Mutating a nanobody against a PglD N-terminal domain-containing protein

The target is a PglD N-terminal domain-containing protein from Xanthomonadaceae, possibly a single domain of it. The binding site spans a helix and neighbouring loops.

Target sequence: MKPLLIIGASSFGRLLLVLAEDSGRQVKGFIDDFSTDEDVHGRTADLGQRLKPADYDLVMAIGYNHLERRNALFNQLSATGFCFPVLQHPAAHVNRTAIVGAGTMIMAGANVDAFAEIGSACVLWPESTISHDCRIGANTFISPAATLCGFVKVGDSSFIGANSVIIDSSILPPASFVKAGSRHNSRPQIK

Starting nanobody (VHH, 124 residues): ELQLVESGGGLVQAGGSLTVSCAASGRSIRNNVLGWSRQAPGKERELVAYIDSSGFATYADSVKGRFTISRDNAKNTLYLQMNSLKPEDTAMYYCAAVDMRPYRIGGLGNTHYWGQGTQVTVSG

Computed backbone of the complex, before any changes:
Amino acid sequence: MKPLLIIGASSFGRLLLVLAEDSGRQVKGFIDDFSTDEDVHGRTADLGQRLKPADYDLVMAIGYNHLERRNALFNQLSATGFCFPVLQHPAAHVNRTAIVGAGTMIMAGANVDAFAEIGSACVLWPESTISHDCRIGANTFISPAATLCGFVKVGDSSFIGANSVIIDSSILPPASFVKAGSRHNSRPQIK
Amino acid sequence: ELQLVESGGGLVQAGGSLTVSCAASGRSIRNNVLGWSRQAPGKERELVAYIDSSGFATYADSVKGRFTISRDNAKNTLYLQMNSLKPEDTAMYYCAAVDMRPYRIGGLGNTHYWGQGTQVTVSG
């Protein structure tokens, strides 16, 4: 397996270094456009140039404050030839029937149930629950202890707040924001 | 098995136009991110343009305003329309398809499919 470069030398990037190592992956270092720390191995402009897809896989550590940039950079680097592996903590459970997109990170205690489909570059924080038959768009953050009930659909680049509950069959459009601790119901009218 | 074949390359005068295309077979490209990259002699391969499954296109600064990427999912084909060509656009042009959804547990990332390339030569 290729060593990882983590895009973002922030506290989130340091947390993802821990996840990568707990998942049995080797981390070479960070990519950051501003930091001069010793473990920074380059800038984003080096990716696809000096730093080649043949030598490294990538971890996306840009956080939810810049979802548009996060998504754009992920797609750009994927199109350049880089692989973004799925990182799953050993204490996370992903049902064998679930589909998980590239670059998605699944933290300790997260649960992905049968027939769920999760897009690329998602972050499932600790103790989050994706119930059966959910469809989660790309570049989406599911915060700690958030619960998506069955048949929930979440559009791309969304943020689901900590300890929230999304009622079954709810449909959330792209770029949705669900406040922490809330009960969200956007079920379509059934005829 | 997804296969990609480029065509439409050739010799063009500076200031001219050319369309290269990439025919996909074996599987639909509808859900893929698609891209064009190029490699000039003695240089590294560089991403020229890509287009996501929703049709949103992005371009390298060196080709913005001159090149247009497009996809025709019904024909399973990717295009690059190149206008106002310059000698520095001379390169082997490769199409790529990127599958963002790993098909299997243990296939731990996006899968890349590349064509063999088509040569574009721009004479001054």

Both the structures and the verdicts on whether binding rises, falls or holds come from computation, not measurement. Numbering is sequential along each chain, not by an antibody scheme. Mutations are always in the binder, and each variant is compared with the parent sequence, the best design up to that point.

Which direction does binding move with N110L? In CDR3, N110 hydrogen-bonds to the target's S78 and the backbone of F82 and F84, and rests against C83 and A102.

Result: Sharply downward, by prediction. No reliable complex emerges. Leucine is close to asparagine in size, but its side chain cannot hydrogen-bond, so the lost polar contacts are the likely cause.

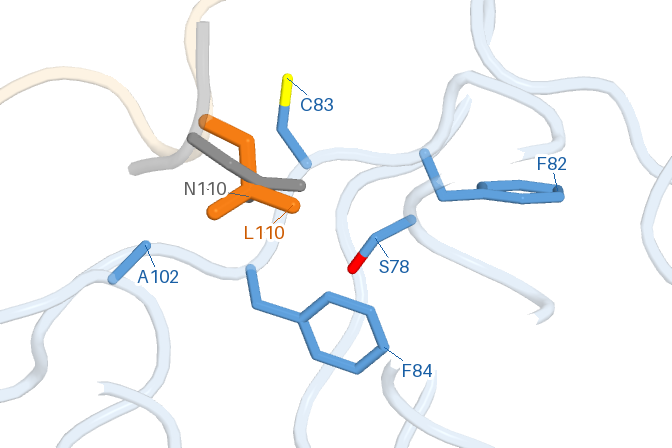
N110L, with the old side chain in gray, the new one in orange, and target residues S78, F82, C83, F84 and A102 in blue. Throughout, dashed lines are the polar contacts of just the one model drawn; only those that persist from model to model count as bonds in the text.

Following N110F, how does the binder compare with the parent sequence? An aromatic ring replaces the amide that bonds to target S78, F82 and F84.

Result: It is predicted to bind far worse, again without a dependable pose. A larger nonpolar surface apparently cannot stand in for those hydrogen bonds.

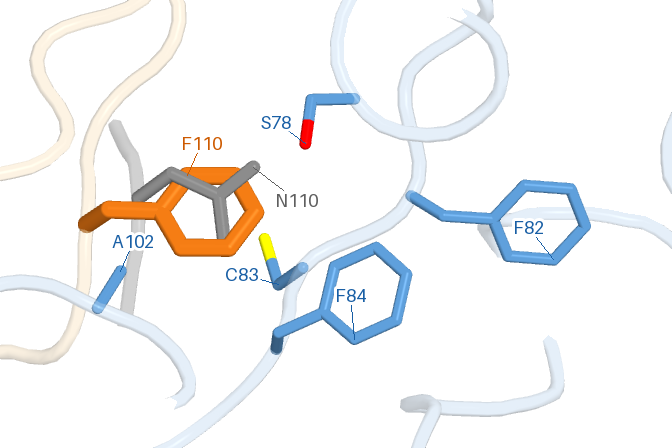
N110F with target residues S78, F82, C83, F84 and A102.

Is V98M+H112Q going to bind the target worse? In CDR3, V98 touches target S78, while H112 hydrogen-bonds to that residue's backbone and lies against target G81.

Result: Yes, far worse in the prediction, and the binder cannot be placed with confidence. The longer, more flexible side chains may fit poorly at the end of the helix, but neither mutation can be blamed individually.

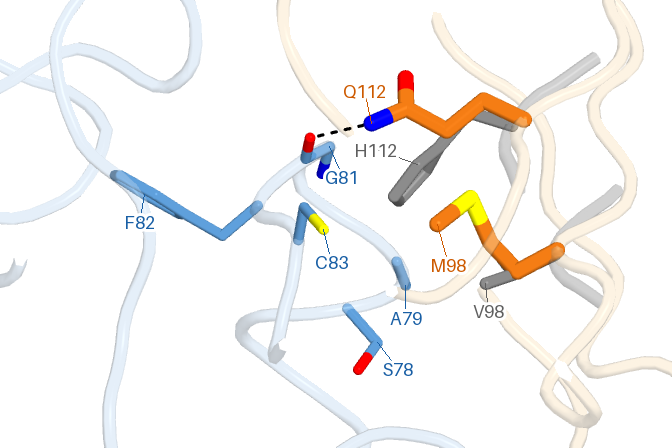
V98M+H112Q with target residues S78, A79, G81, F82 and C83.

Should you expect Y50L to boost binding? Y50, in CDR2, lies across N75, Q76 and A79 of the target helix and hydrogen-bonds to the backbone of A72.

Result: No, expect about the same binding, so the parent sequence stays. L50 loses the hydrogen bond but keeps the other helix contacts, and binder P102 now meets target V100. Covering the helix probably matters more here than the hydroxyl does.

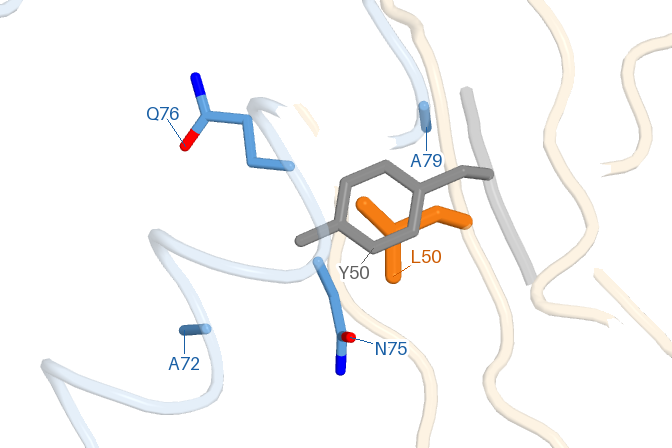
Y50L with target residues A72, N75, Q76 and A79.

Does M100W tend to improve or spoil binding? M100, in CDR3, sits against target F74 and S78, and its backbone hydrogen-bonds to that of target A102.

Result: It is predicted to spoil binding badly, leaving no trustworthy pose. The rigid indole ring is probably too bulky for a space that accepts slender methionine.

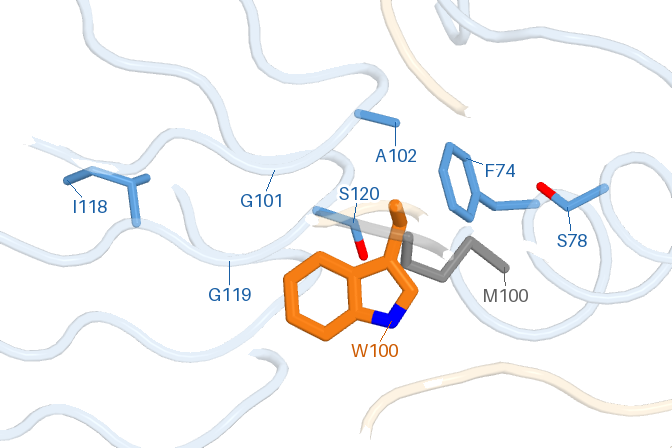
M100W with target residues including F74, S78, A102 and S120.

With H112N, would you call the binder stronger or weaker? H112 bonds to the backbone of target S78 and touches target G81.

Result: Weaker, as modelled. N112 keeps the hydrogen bond but loses G81. Binder M100 shifts its contact from target S78 to S120, and binder N110 loses its bond to S78. The histidine ring may supply packing that also positions its neighbours.

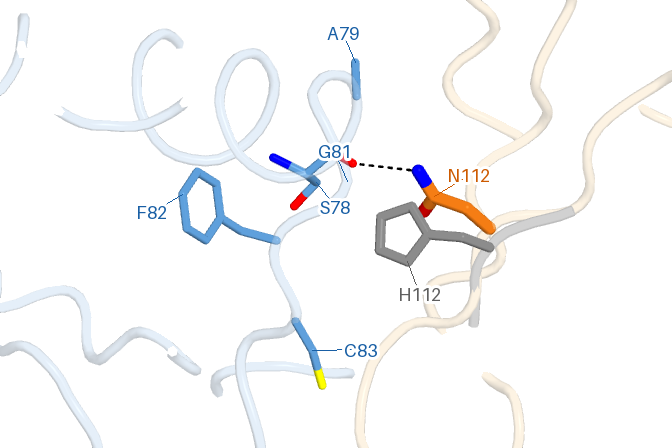
H112N with target residues S78, A79, G81, F82 and C83.

Which way does binding move with V33F+N110Y? V33, in CDR1, only grazes target N75 and A79, while N110 bonds to target S78, F82 and F84.

Result: Steeply downward in the computation, with no convincing complex. Given the earlier single mutations, losing N110 could be enough, so the effect of V33F is unknown.

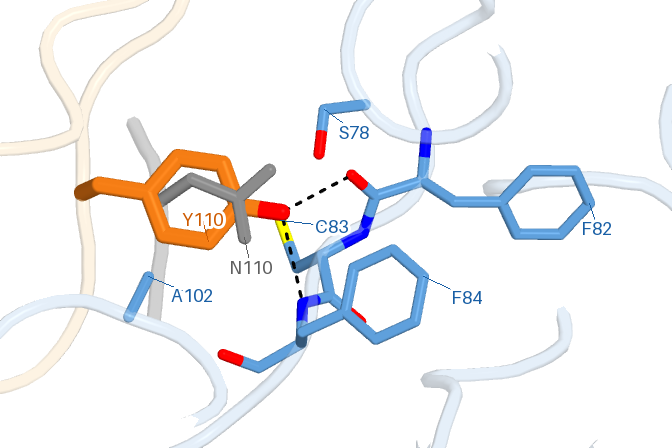
N110Y with target residues S78, F82, C83, F84 and A102.

Following G109V+H112W, how does the binder compare with the parent sequence? G109, in CDR3, brushes target C83 through V86 and A102, and H112 contacts target S78 and G81.

Result: Its predicted binding is far worse, and its placement is uncertain. Both mutations add bulk near binder N110 and may crowd the target loop, though their effects cannot be separated.

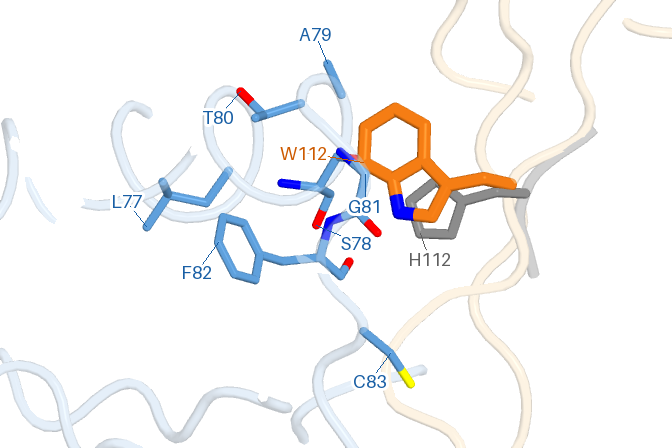
H112W, with the variant laid onto the earlier design's pose, beside target residues L77 through C83.

Is L108R going to bind the target worse? L108, in CDR3, makes only glancing contact with target C83 and P85.

Result: No, it is predicted to bind better, and L108R enters the parent sequence. R108 has no persistent target contact in this model, so the contacts do not explain the gain.

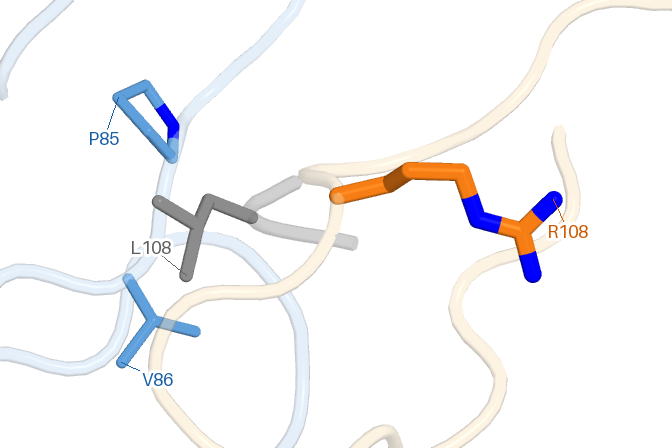
L108R with target residues P85 and V86.

Should you expect a boost from Y50G? In the current parent sequence, Y50 covers target N75, Q76 and A79.

Result: No, expect a large decline. Glycine has no side chain and keeps no stable contact with the target. Since leucine is tolerated here, the position seems to need enough bulk to cover the helix, aromatic or not.

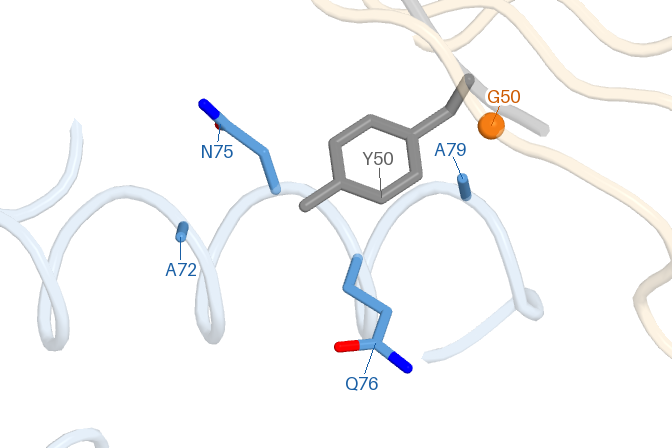
Y50G with target residues A72, N75, Q76 and A79.

Is V33P+I105W likely to improve or spoil binding? V33 skims target N75 and A79, while I105, in CDR3, nestles against target V86, Q88 and V100.

Result: It is expected to spoil it. Neither new residue holds a lasting contact with the target. Tryptophan may be too large for this patch, or proline may distort CDR1, and either could account for the decline.

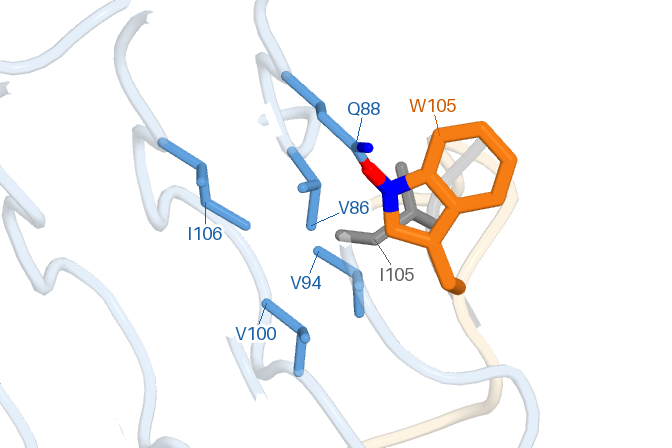
I105W with target residues V86, Q88, V94, V100 and I106.

Would P102F make a stronger or weaker binder? P102, in CDR3, leans on target I99.

Result: Weaker, by prediction. F102 gives up that contact and only just reaches target V100. The surface is hydrophobic, but the large ring apparently finds no snug fit on it.

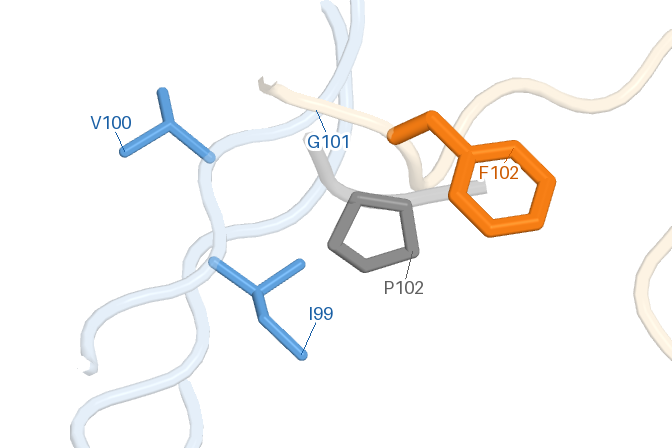
P102F with target residues I99, V100 and G101.

In which direction does I105F+N110W move binding? I105 contacts target V86, Q88 and V100, and N110 bonds to the target backbone at F82 and F84.

Result: Far downward, as computed, without a reliable pose. This matches the other replacements of N110 and says little about I105F itself.

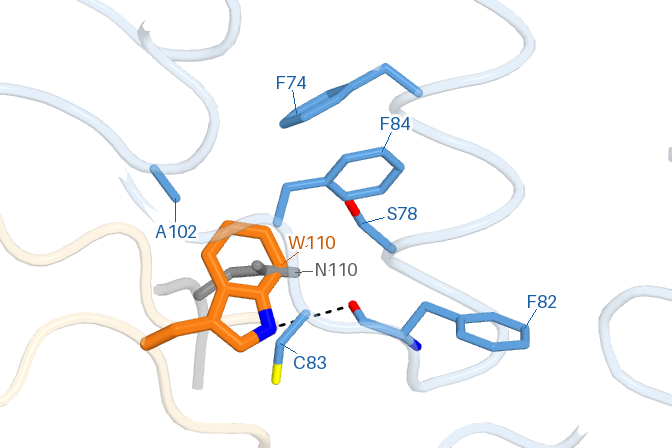
N110W with target residues F74, S78, F82, C83, F84 and A102.

After M100L, how does the binder compare with the parent sequence? At this stage, M100 rests on target F74.

Result: It is predicted to bind worse. L100 still touches F74 and makes a backbone hydrogen bond with target A102, so the contacts offer no clear explanation. Together with M100W, the result suggests a preference for a flexible, unbranched side chain.

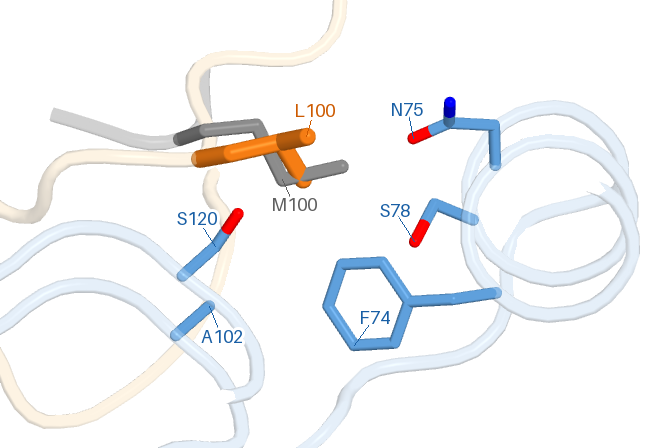
M100L with target residues F74, N75, S78, A102 and S120.

Will the T58N variant bind the target worse? T58, in CDR2, has no regular contact with the target.

Result: No, its computed binding is better, and T58N joins L108R in the parent sequence. N58 does not engage the target either, so any benefit is presumably indirect.

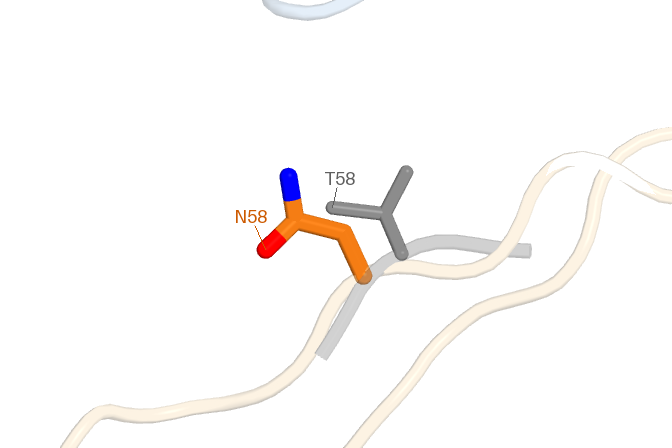
T58N, with no target residue close enough to be drawn.

Should you expect R101K+P102V to boost binding? In CDR3, R101 forms a salt bridge with target E117, and P102 now lies against target V100.

Result: Yes, a large boost is predicted, and both mutations are carried forward. K101 trades the salt bridge for contact with target I99. V102 touches target V86 and forms a backbone-to-backbone hydrogen bond with target V100. Binder Y103 and I105 gain contacts with target I99 and V86, respectively. Unlike proline, valine has a backbone NH and favors an extended shape, which may let CDR3 lie along this hydrophobic stretch. Neither mutation is tested alone, so the credit belongs to the pair.

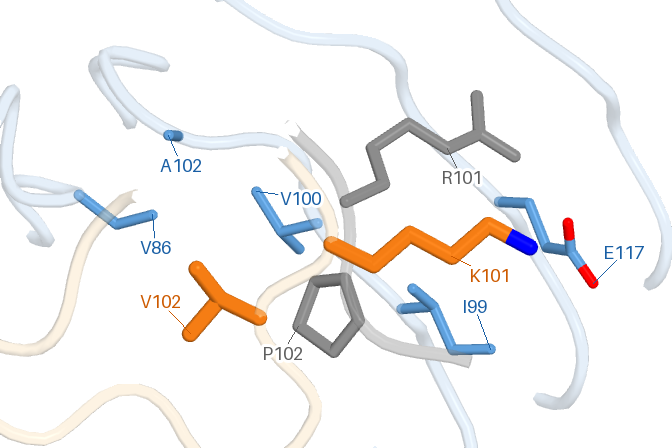
R101K+P102V, with the old binder laid onto the new pose, beside target residues V86, I99, V100, A102 and E117.

Does D52E+N110W tend to improve or spoil binding? D52, in CDR2, lightly touches target N75. N110 bonds to the target backbone at F82 and F84 and contacts C83 and A102.

Result: It spoils predicted binding severely. E52 hydrogen-bonds to target N75, W110 lies against target C83, F84, P85 and A102, and binder H112 gains contacts with target F82 and C83. However, the hydrogen bonds of N110 are gone, binder K101 and Y103 leave target I99, and binder R108 loses a backbone bond it has by now formed with target V86. Fitting in tryptophan may pull CDR3 out of alignment, although a role for D52E cannot be excluded.

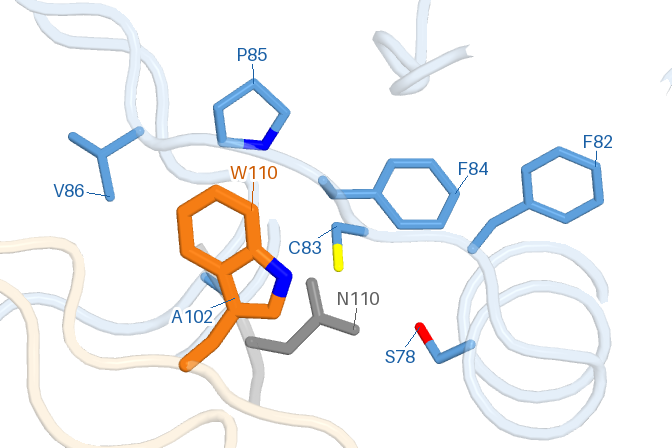
N110W with target residues S78, F82 through V86, and A102.

With G109Y, would you call the binder stronger or weaker? G109 has only faint contact with target C83 through V86 and A102.

Result: Weaker, in the prediction. Y109 settles against target C83 and P85, and binder L47 gains contact with target Q76, so the contacts alone do not account for the drop. Glycine may allow a loop shape that larger residues strain.

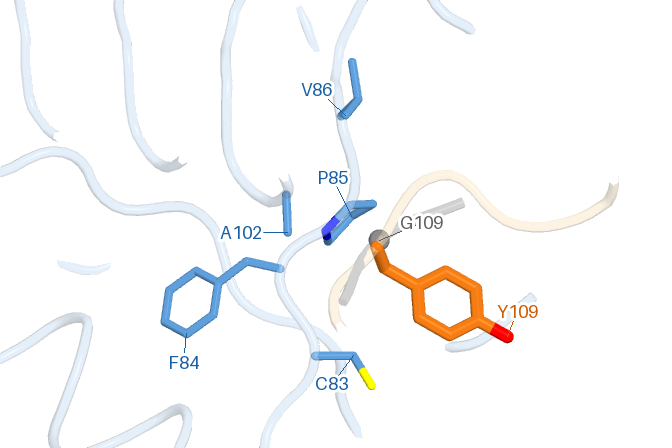
G109Y with target residues C83, F84, P85, V86 and A102.

The best design overall is T58N+R101K+P102V+L108R, which has a confidently modelled interface and is predicted to bind far better than the start.

Final sequence: ELQLVESGGGLVQAGGSLTVSCAASGRSIRNNVLGWSRQAPGKERELVAYIDSSGFANYADSVKGRFTISRDNAKNTLYLQMNSLKPEDTAMYYCAAVDMKVYRIGGRGNTHYWGQGTQVTVSG

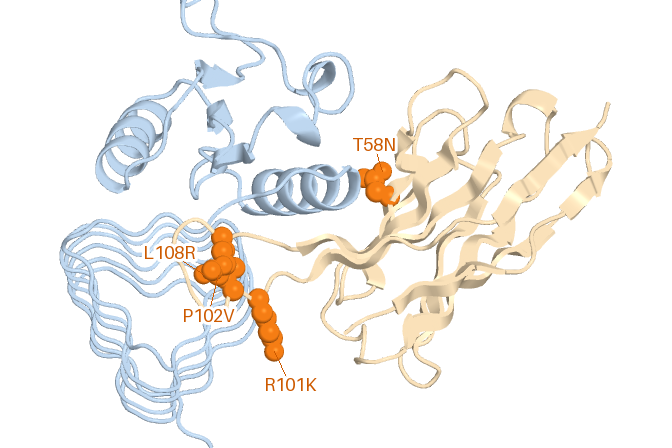
The whole final complex, with the target in pale blue, the binder in pale orange and the side chains that differ from the start as orange spheres.

Against this target, the predictions favor a CDR3 that hydrogen-bonds to exposed backbone. The clearest preference is for binder N110, whose small amide reaches target F82 and F84. Binder H112 bonds to target S78 and fares better than asparagine. The backbones of binder M100, V102 and R108 pair with target A102, V100 and V86, respectively.

Around those bonds, the predictions favor moderately sized side chains: methionine at binder position 100 against target F74, the K101 and V102 pair against target I99 and V86, and probably isoleucine at 105 against target V86, V94 and V100. Binder position 50 needs a side chain such as tyrosine or leucine to cover the helix. N58 and R108 are favored for unclear reasons. In the framework, E44 forms a salt bridge with target K52 and L47 touches the helix, though neither is varied.

The changes to avoid are nonpolar or aromatic replacements of N110, tryptophan or leucine at 100, aromatic bulk at 102 or 109, and glycine at 50. In these models, added contacts do not make up for lost backbone hydrogen bonds along CDR3.